# Editing a nanobody against an AHH domain-containing protein

The target is an AHH domain-containing protein from Rummeliibacillus, or possibly one domain of it. All structures and binding effects described here are computed predictions rather than measurements.

Target sequence: MAKVESKSGGKPLQKHHYATNKSKTYTHQLENVTKKYGLELDDTWNKELLPHQGRHPNAYHEYVLDRINEYDAIARGNKEIFLELFEGLKSEVRENPDMLYKEYWLKKK

Starting nanobody: QVQLVESGGGLVQAGGSLRLSCAASGFIKNLVMMAWYRQAPGKQRELVAAIWSDGRLVYADFVKGRFTISRGNAKNTVYLQMNSLSVEDTAVYYCATYELLTGSRFELYWGQGTQVTVSS

Predicted structure:
Amino acid sequence: MAKVESKSGGKPLQKHHYATNKSKTYTHQLENVTKKYGLELDDTWNKELLPHQGRHPNAYHEYVLDRINEYDAIARGNKEIFLELFEGLKSEVRENPDMLYKEYWLKKK
Amino acid sequence: QVQLVESGGGLVQAGGSLRLSCAASGFIKNLVMMAWYRQAPGKQRELVAAIWSDGRLVYADFVKGRFTISRGNAKNTVYLQMNSLSVEDTAVYYCATYELLTGSRFELYWGQGTQVTVSS
Repeated sequence: MAKVESKSGGKPLQKHHYATNKSKTYTHQLENVTKKYGLELDDTWNKELLPHQGRHPNAYHEYVLDRINEYDAIARGNKEIFLELFEGLKSEVRENPDMLYKEYWLKKK
Repeated sequence: QVQLVESGGGLVQAGGSLRLSCAASGFIKNLVMMAWYRQAPGKQRELVAAIWSDGRLVYADFVKGRFTISRGNAKNTVYLQMNSLSVEDTAVYYCATYELLTGSRFELYWGQGTQVTVSS
């Protein structure tokens, strides 16, 4: 059986912060939630080497913020539950790398 | 439409036990977690215990081994066995269920709550 990773091979492996730590608009909002759990955006829970390149669209960052707010409402301060839910978001992005780019979000409407 | 009904609350003396039950009516396509929360007067609702669909258990630190969450034979039923109760456990206890939707989104269903009162 052939490996199925060939379509992503054109982009460099670079460190990805799932919840952005480099946005004037989103980072503070993300931190307002994650600091409740003792989580820093630059820590390993939020980072992974992925084949990707460039800045990501506001729609992606808004999606992540929306997910984090939902996970916070569920976890109510319980770090183990929050991180388990966040692993689902990480899996979604790994399985749908097009989410990191504007064209994906333009088709959502 | 999903409805959750809690039962088993009541008045109990400190050191005593109660068993809470929660039954969900209606269809939950992809149930991923069932949980108990509680809310004392003037406080925020807090997690007590959760059970994932794969059987993993989560307890709040204040439980300290006194409570046990479990599923009933019907998979939309959850119990909370509460032992060694103290006055600090007095609260309304809420059942919640979480359905996984497409993507990483969840639908959350709450019960109406059952009162637990622990007297000294």

The starting design sits against a mostly helical surface. In its CDR3 loop, Ser104 makes hydrogen bonds, Arg105 pairs with target Asp66, and Tyr98 and Phe106 meet target Ile74. CDR2 covers target Ile81, Glu84 and Leu85, while framework residues Tyr37 and Leu47 reach the target loop bearing Arg76 and Asn78.

Numbering runs sequentially along each chain, without an antibody scheme. Every edit is in the nanobody, and each mutant is compared with the template, the best design so far.

1. S104I replaces a serine that hydrogen bonds to target Tyr63, Tyr71 and Glu92, and through its backbone to Arg67 and Tyr71. Predicted affinity decreases. No reliable pose emerges, but isoleucine's extra bulk and lack of a hydroxyl are plausible causes.

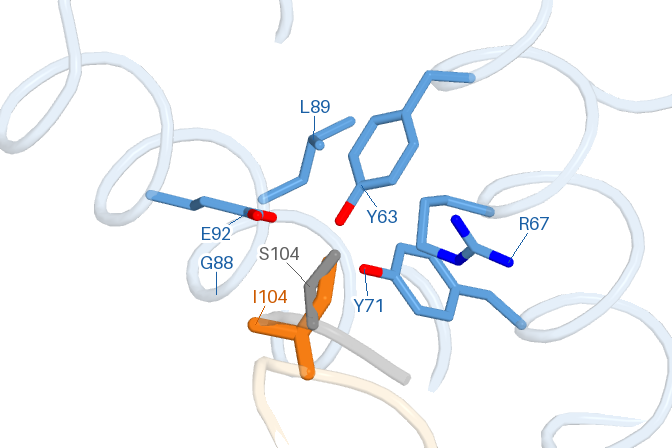
S104I, with the old side chain gray, the new one orange, and target residues including Tyr63, Tyr71 and Glu92 blue. Dashes in these pictures mark polar contacts in a single prediction; a bond that most other predictions lack is treated as absent in the text.

2. Y98R puts arginine in place of the tyrosine resting on target Ile74. The modelled interaction gets much weaker, and the nanobody's placement is uncertain. A flexible, charged side chain probably suits this nonpolar spot less than a ring does.

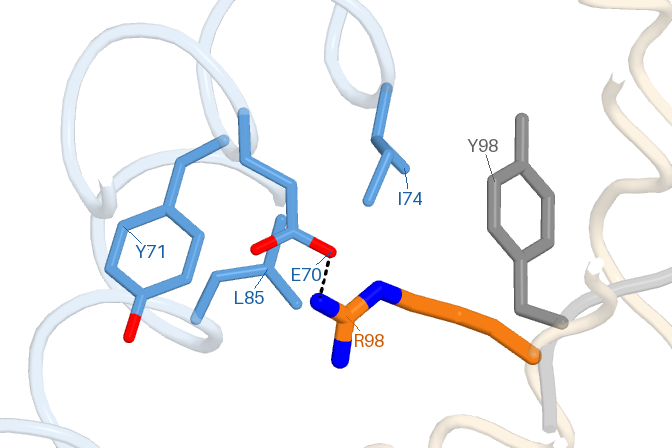
Y98R beside target Glu70, Tyr71, Ile74 and Leu85.

3. S104E swaps the serine bonded to target Tyr63, Tyr71 and Glu92 for glutamate. Predicted affinity decreases sharply. There is no dependable structure to inspect, though a longer, negative side chain could both crowd the site and repel Glu92.

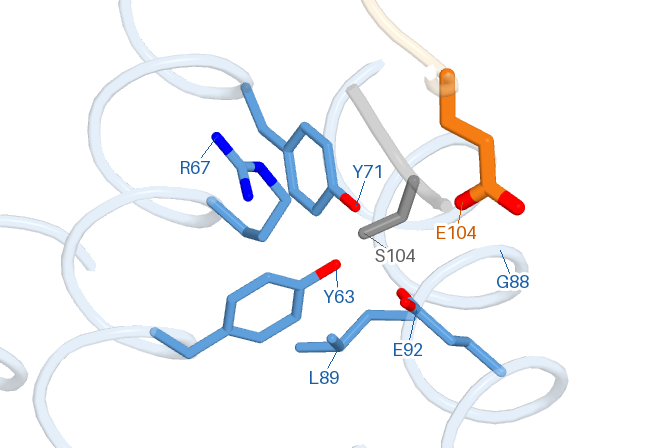
S104E among target Tyr63, Arg67, Tyr71 and Glu92.

4. R56Q, L57R and Y98W come together. Arg56 forms a salt bridge with target Glu84, Leu57 has no consistent partner, and Tyr98 touches target Ile74. The result is a much weaker modelled interaction with no settled pose, and the blame cannot be assigned to one edit.

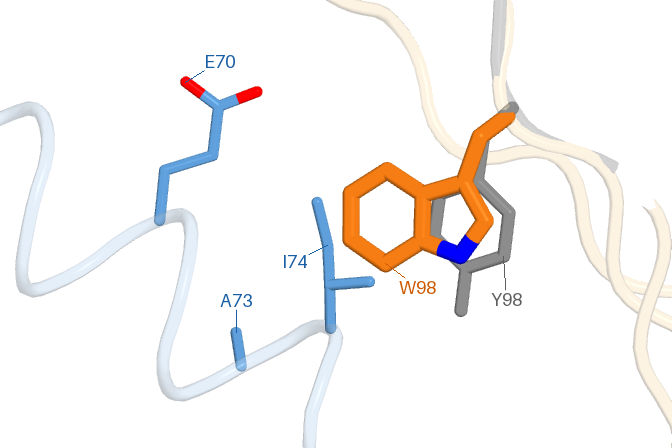
Y98W, overlaid on the template's pose, near target Glu70, Ala73 and Ile74.

5. G103A adds a methyl group to a CDR3 glycine that grazes target Tyr63 and Glu92. Predicted affinity increases, and this mutant becomes the template. Ala103 only brushes target Gly88, Leu89 and Glu92, and some contacts elsewhere disappear, including the salt bridge from Arg105 to target Asp66. The contacts do not explain the gain; alanine may help by restricting the loop's flexibility.

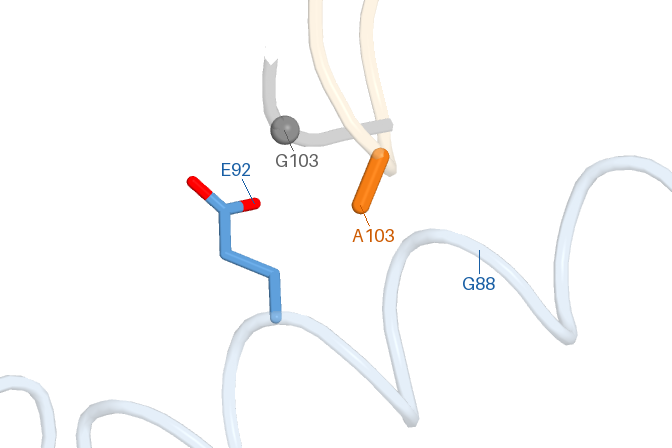
G103A near target Gly88 and Glu92, with the old binder overlaid on the new pose.

6. Y59N shrinks a CDR2 residue in glancing contact with target Asn78. Predicted affinity is essentially unchanged, so the template keeps tyrosine. Asparagine makes the same faint contact, suggesting that the ring contributes little here.

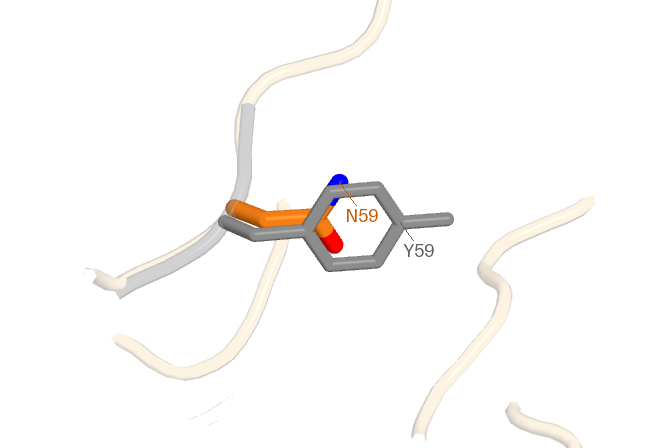
Y59N, with no target residue near enough to draw.

7. S104F puts a ring where the template's serine hydrogen bonds to target Tyr63 and Glu92 and lies against Leu89. The modelled interaction gets weaker. Phe104 touches Glu92 but makes none of the old hydrogen bonds. Nanobody Trp52 and Tyr98 gain contact with target Leu85, while Arg105 leaves target Arg67 and Phe106 leaves target Tyr71 and Leu85, as though the ring displaces its neighbours.

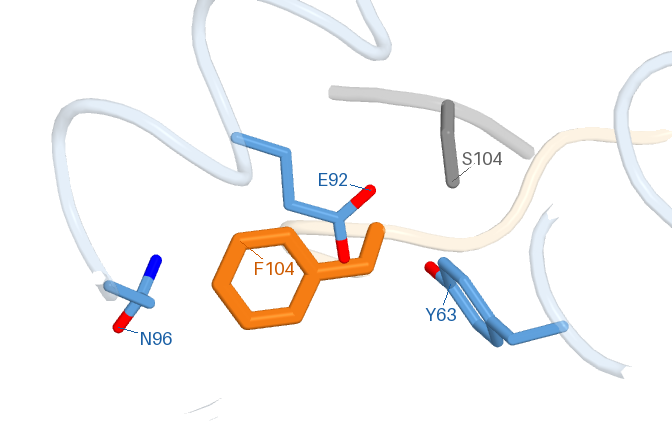
S104F near target Tyr63, Glu92 and Asn96, with the old binder overlaid on the new pose.

8. S104D trades the hydroxyl that bonds to target Tyr63 and Glu92 for a carboxylate. A large decrease in predicted affinity follows, without a trustworthy pose. Even this short acid is bigger than serine, and its charge is probably unwelcome beside Glu92.

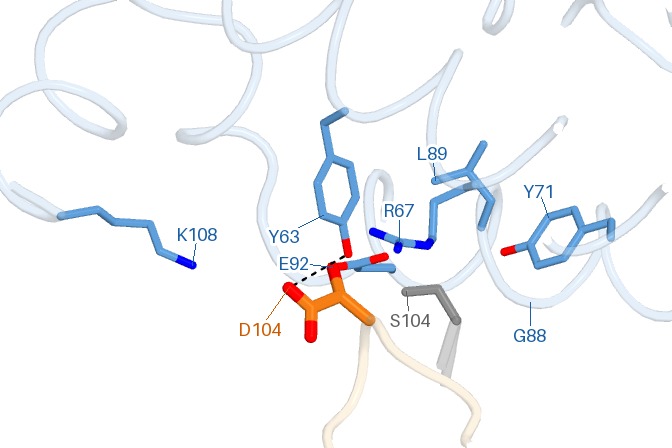
S104D with target residues including Tyr63, Arg67, Tyr71 and Glu92.

9. R56I, Y59W and Y98D alter, respectively, the salt bridge to target Glu84, the light touch on Asn78 and the packing against Ile74. The modelled interaction becomes far weaker, and the pose is unresolved. Aspartate beside nonpolar Ile74 is one suspect, but its effect is not isolated.

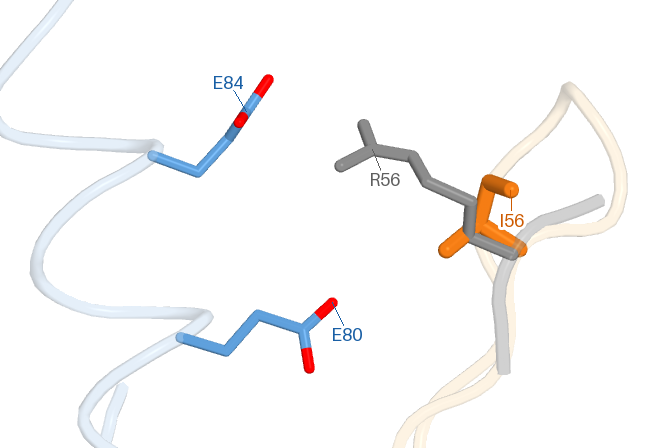
R56I, overlaid on the template's pose, near target Glu80 and Glu84.

10. V58A, Y98D and R105E change residues lying against target Ile81, Ile74 and Arg67, in that order. Predicted affinity decreases steeply, with no clear placement. Reversing the charge of Arg105 might ease repulsion from target Arg67, but any such benefit seems outweighed, perhaps by lost packing.

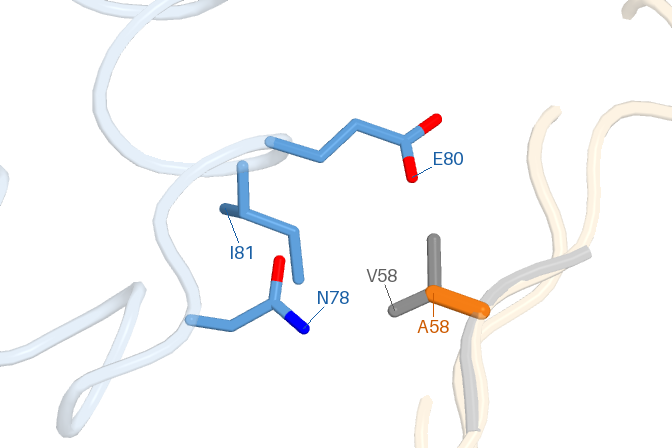
V58A, overlaid on the template's pose, near target Asn78, Glu80 and Ile81.

11. L100R replaces a CDR3 leucine that has no lasting contact with the target. The modelled interaction gets much stronger, and the edit joins G103A in the template. Arg100 finds no regular partner either, although Trp52 regains contact with target Leu85. That hardly explains so large a gain, which may reflect loop shape or longer-range electrostatics.

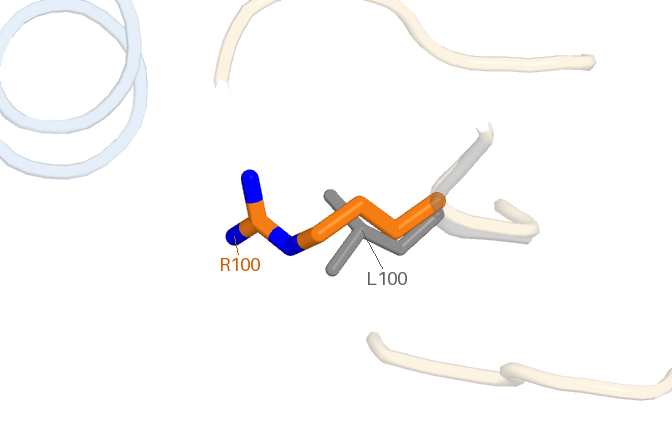
L100R, with no target residue within drawing distance.

12. S104Q offers a neutral amide in place of the serine hydroxyl bonded to target Tyr63 and Glu92. Predicted affinity decreases greatly, and no convincing pose is found. Glutamine can form hydrogen bonds, so its length is the likelier problem.

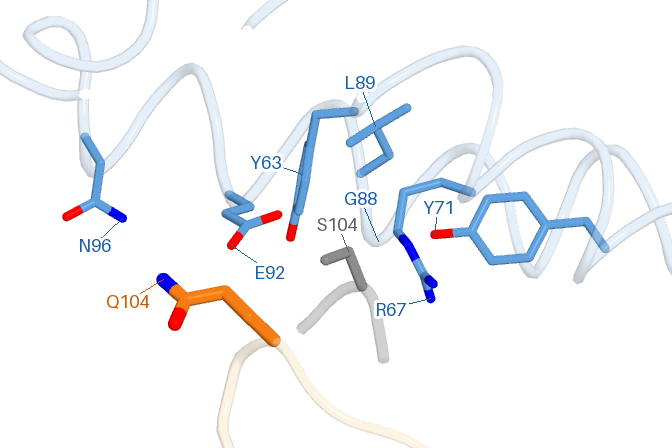
S104Q, overlaid on the template's pose, among target Tyr63, Tyr71, Leu89 and Glu92.

13. A50M, R56S and F106N span two loops. Ala50 skims target Ile81, Arg56 pairs with target Glu84, and Phe106 presses against target Tyr71 and Leu85 while its backbone bonds to Glu70. This mutant's modelled interaction is far weaker and its geometry uncertain. Losing the phenyl ring could be costly, though the other edits may contribute.

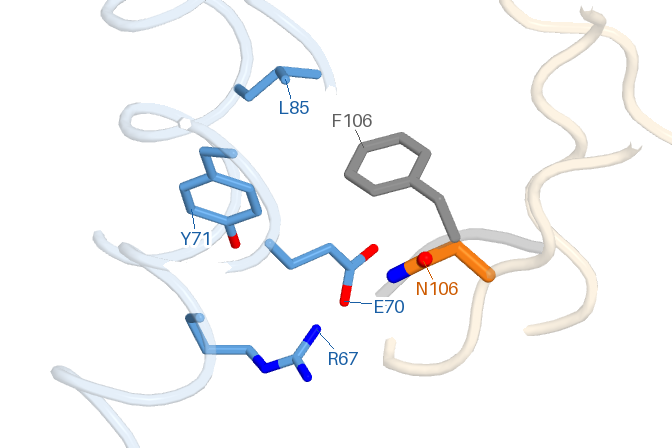
F106N, overlaid on the template's pose, beside target Arg67, Glu70, Tyr71 and Leu85.

14. M33E, R56P and Y98H change a CDR1 methionine touching target Ile81, the arginine paired with target Glu84, and the tyrosine on target Ile74. Predicted affinity increases, and all three edits enter the template. The pose shifts: Glu33 forms a salt bridge with target Arg76, Pro56 meets target Ile81, and His98 stays on Ile74. Nanobody Tyr37 moves its hydrogen bond from the Ile74 backbone to Arg76, which nanobody Ala50 now touches too. Trp52 takes over that backbone bond and leaves target Glu84. Closer engagement of Arg76 plausibly offsets the lost Glu84 salt bridge, but no single edit can take the credit.

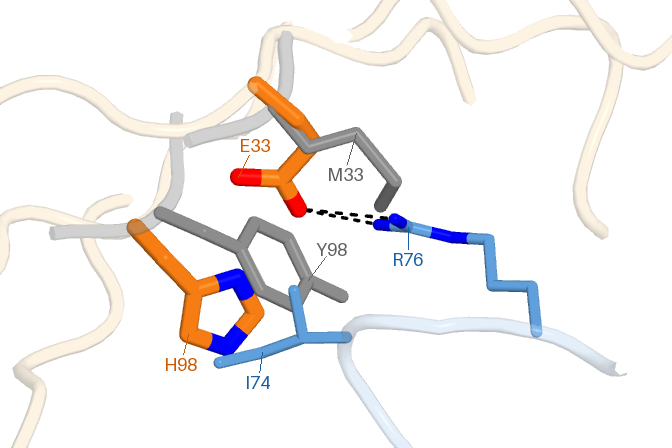
M33E and Y98H near target Ile74 and Arg76, with the old binder overlaid on the new pose.

15. F106L exchanges the ring nestled among target Glu70, Tyr71, Ile74 and Leu85 for a smaller hydrophobic group. The modelled interaction gets much weaker. Leucine keeps only Ile74 and Leu85, and the backbone bond to Glu70 goes. Elsewhere, Glu33 and Ala50 lose packing against target Arg76, and Trp52 loses its bond to target Ile74. The ring's shape seems to help seat the whole nanobody.

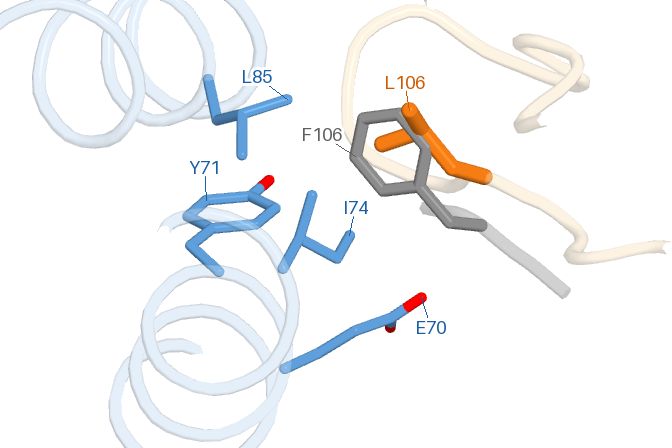
F106L among target Glu70, Tyr71, Ile74 and Leu85.

16. S104L places leucine where serine bonds to target Tyr63 and Glu92 and touches Leu89. Predicted affinity decreases substantially, leaving no reliable pose. Added bulk and the missing hydroxyl again offer the simplest explanation.

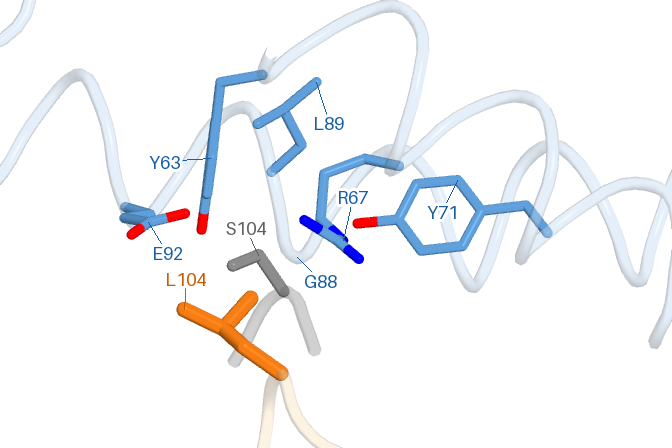
S104L among target Tyr63, Tyr71, Leu89 and Glu92.

17. E33Y, H98N and F106Y affect the salt bridge to target Arg76, the contact with Ile74, and the ring lying against Tyr71 and Leu85. The modelled interaction is much weaker, and the nanobody cannot be placed with confidence. The lost charge pair, reduced packing or an ill-fitting hydroxyl could each be responsible.

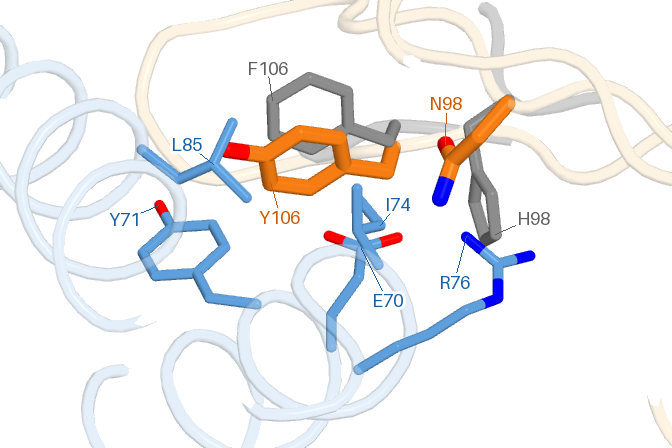
F106Y and H98N, overlaid on the template's pose, near target Glu70, Tyr71, Ile74, Arg76 and Leu85.

The best design overall is mutant 14, carrying M33E, R56P, Y98H, L100R and G103A. Its predicted affinity is far higher than the starting design's, and its interface is modelled with confidence.

Final nanobody: QVQLVESGGGLVQAGGSLRLSCAASGFIKNLVEMAWYRQAPGKQRELVAAIWSDGPLVYADFVKGRFTISRGNAKNTVYLQMNSLSVEDTAVYYCATHERLTASRFELYWGQGTQVTVSS

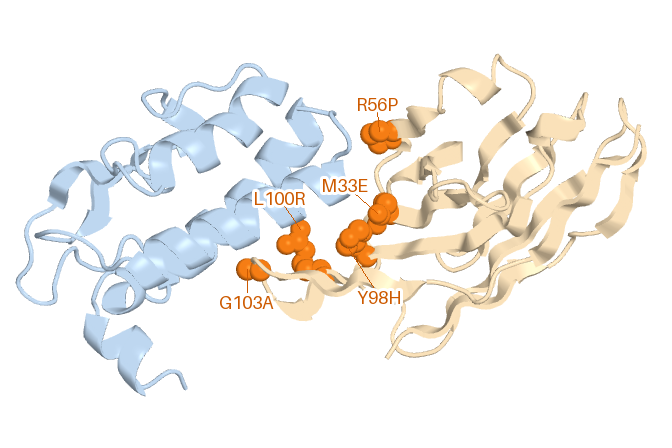
The final complex, with the target pale blue, the nanobody pale orange, and side chains that differ from the start as orange spheres.

Against this target, the predictions favor a binder anchored by Ser104 and Phe106. The serine supplies a small hydroxyl for target Tyr63 and Glu92, and the phenyl ring covers target Tyr71, Ile74 and Leu85. Nearby, they prefer alanine to glycine at binder position 103 and arginine to leucine at 100, for reasons the contacts leave open.

They also favor Glu33, Pro56 and His98 as a set: an acid for target Arg76, a compact nonpolar residue for Ile81 and a modest ring for Ile74, supported by hydrogen bonds from nanobody Tyr37 and Trp52. In that arrangement, a salt bridge to target Glu84 is dispensable. The clearest things to avoid in the binder are larger side chains at 104, whether nonpolar, polar or acidic, arginine at 98, and giving up the ring at 106.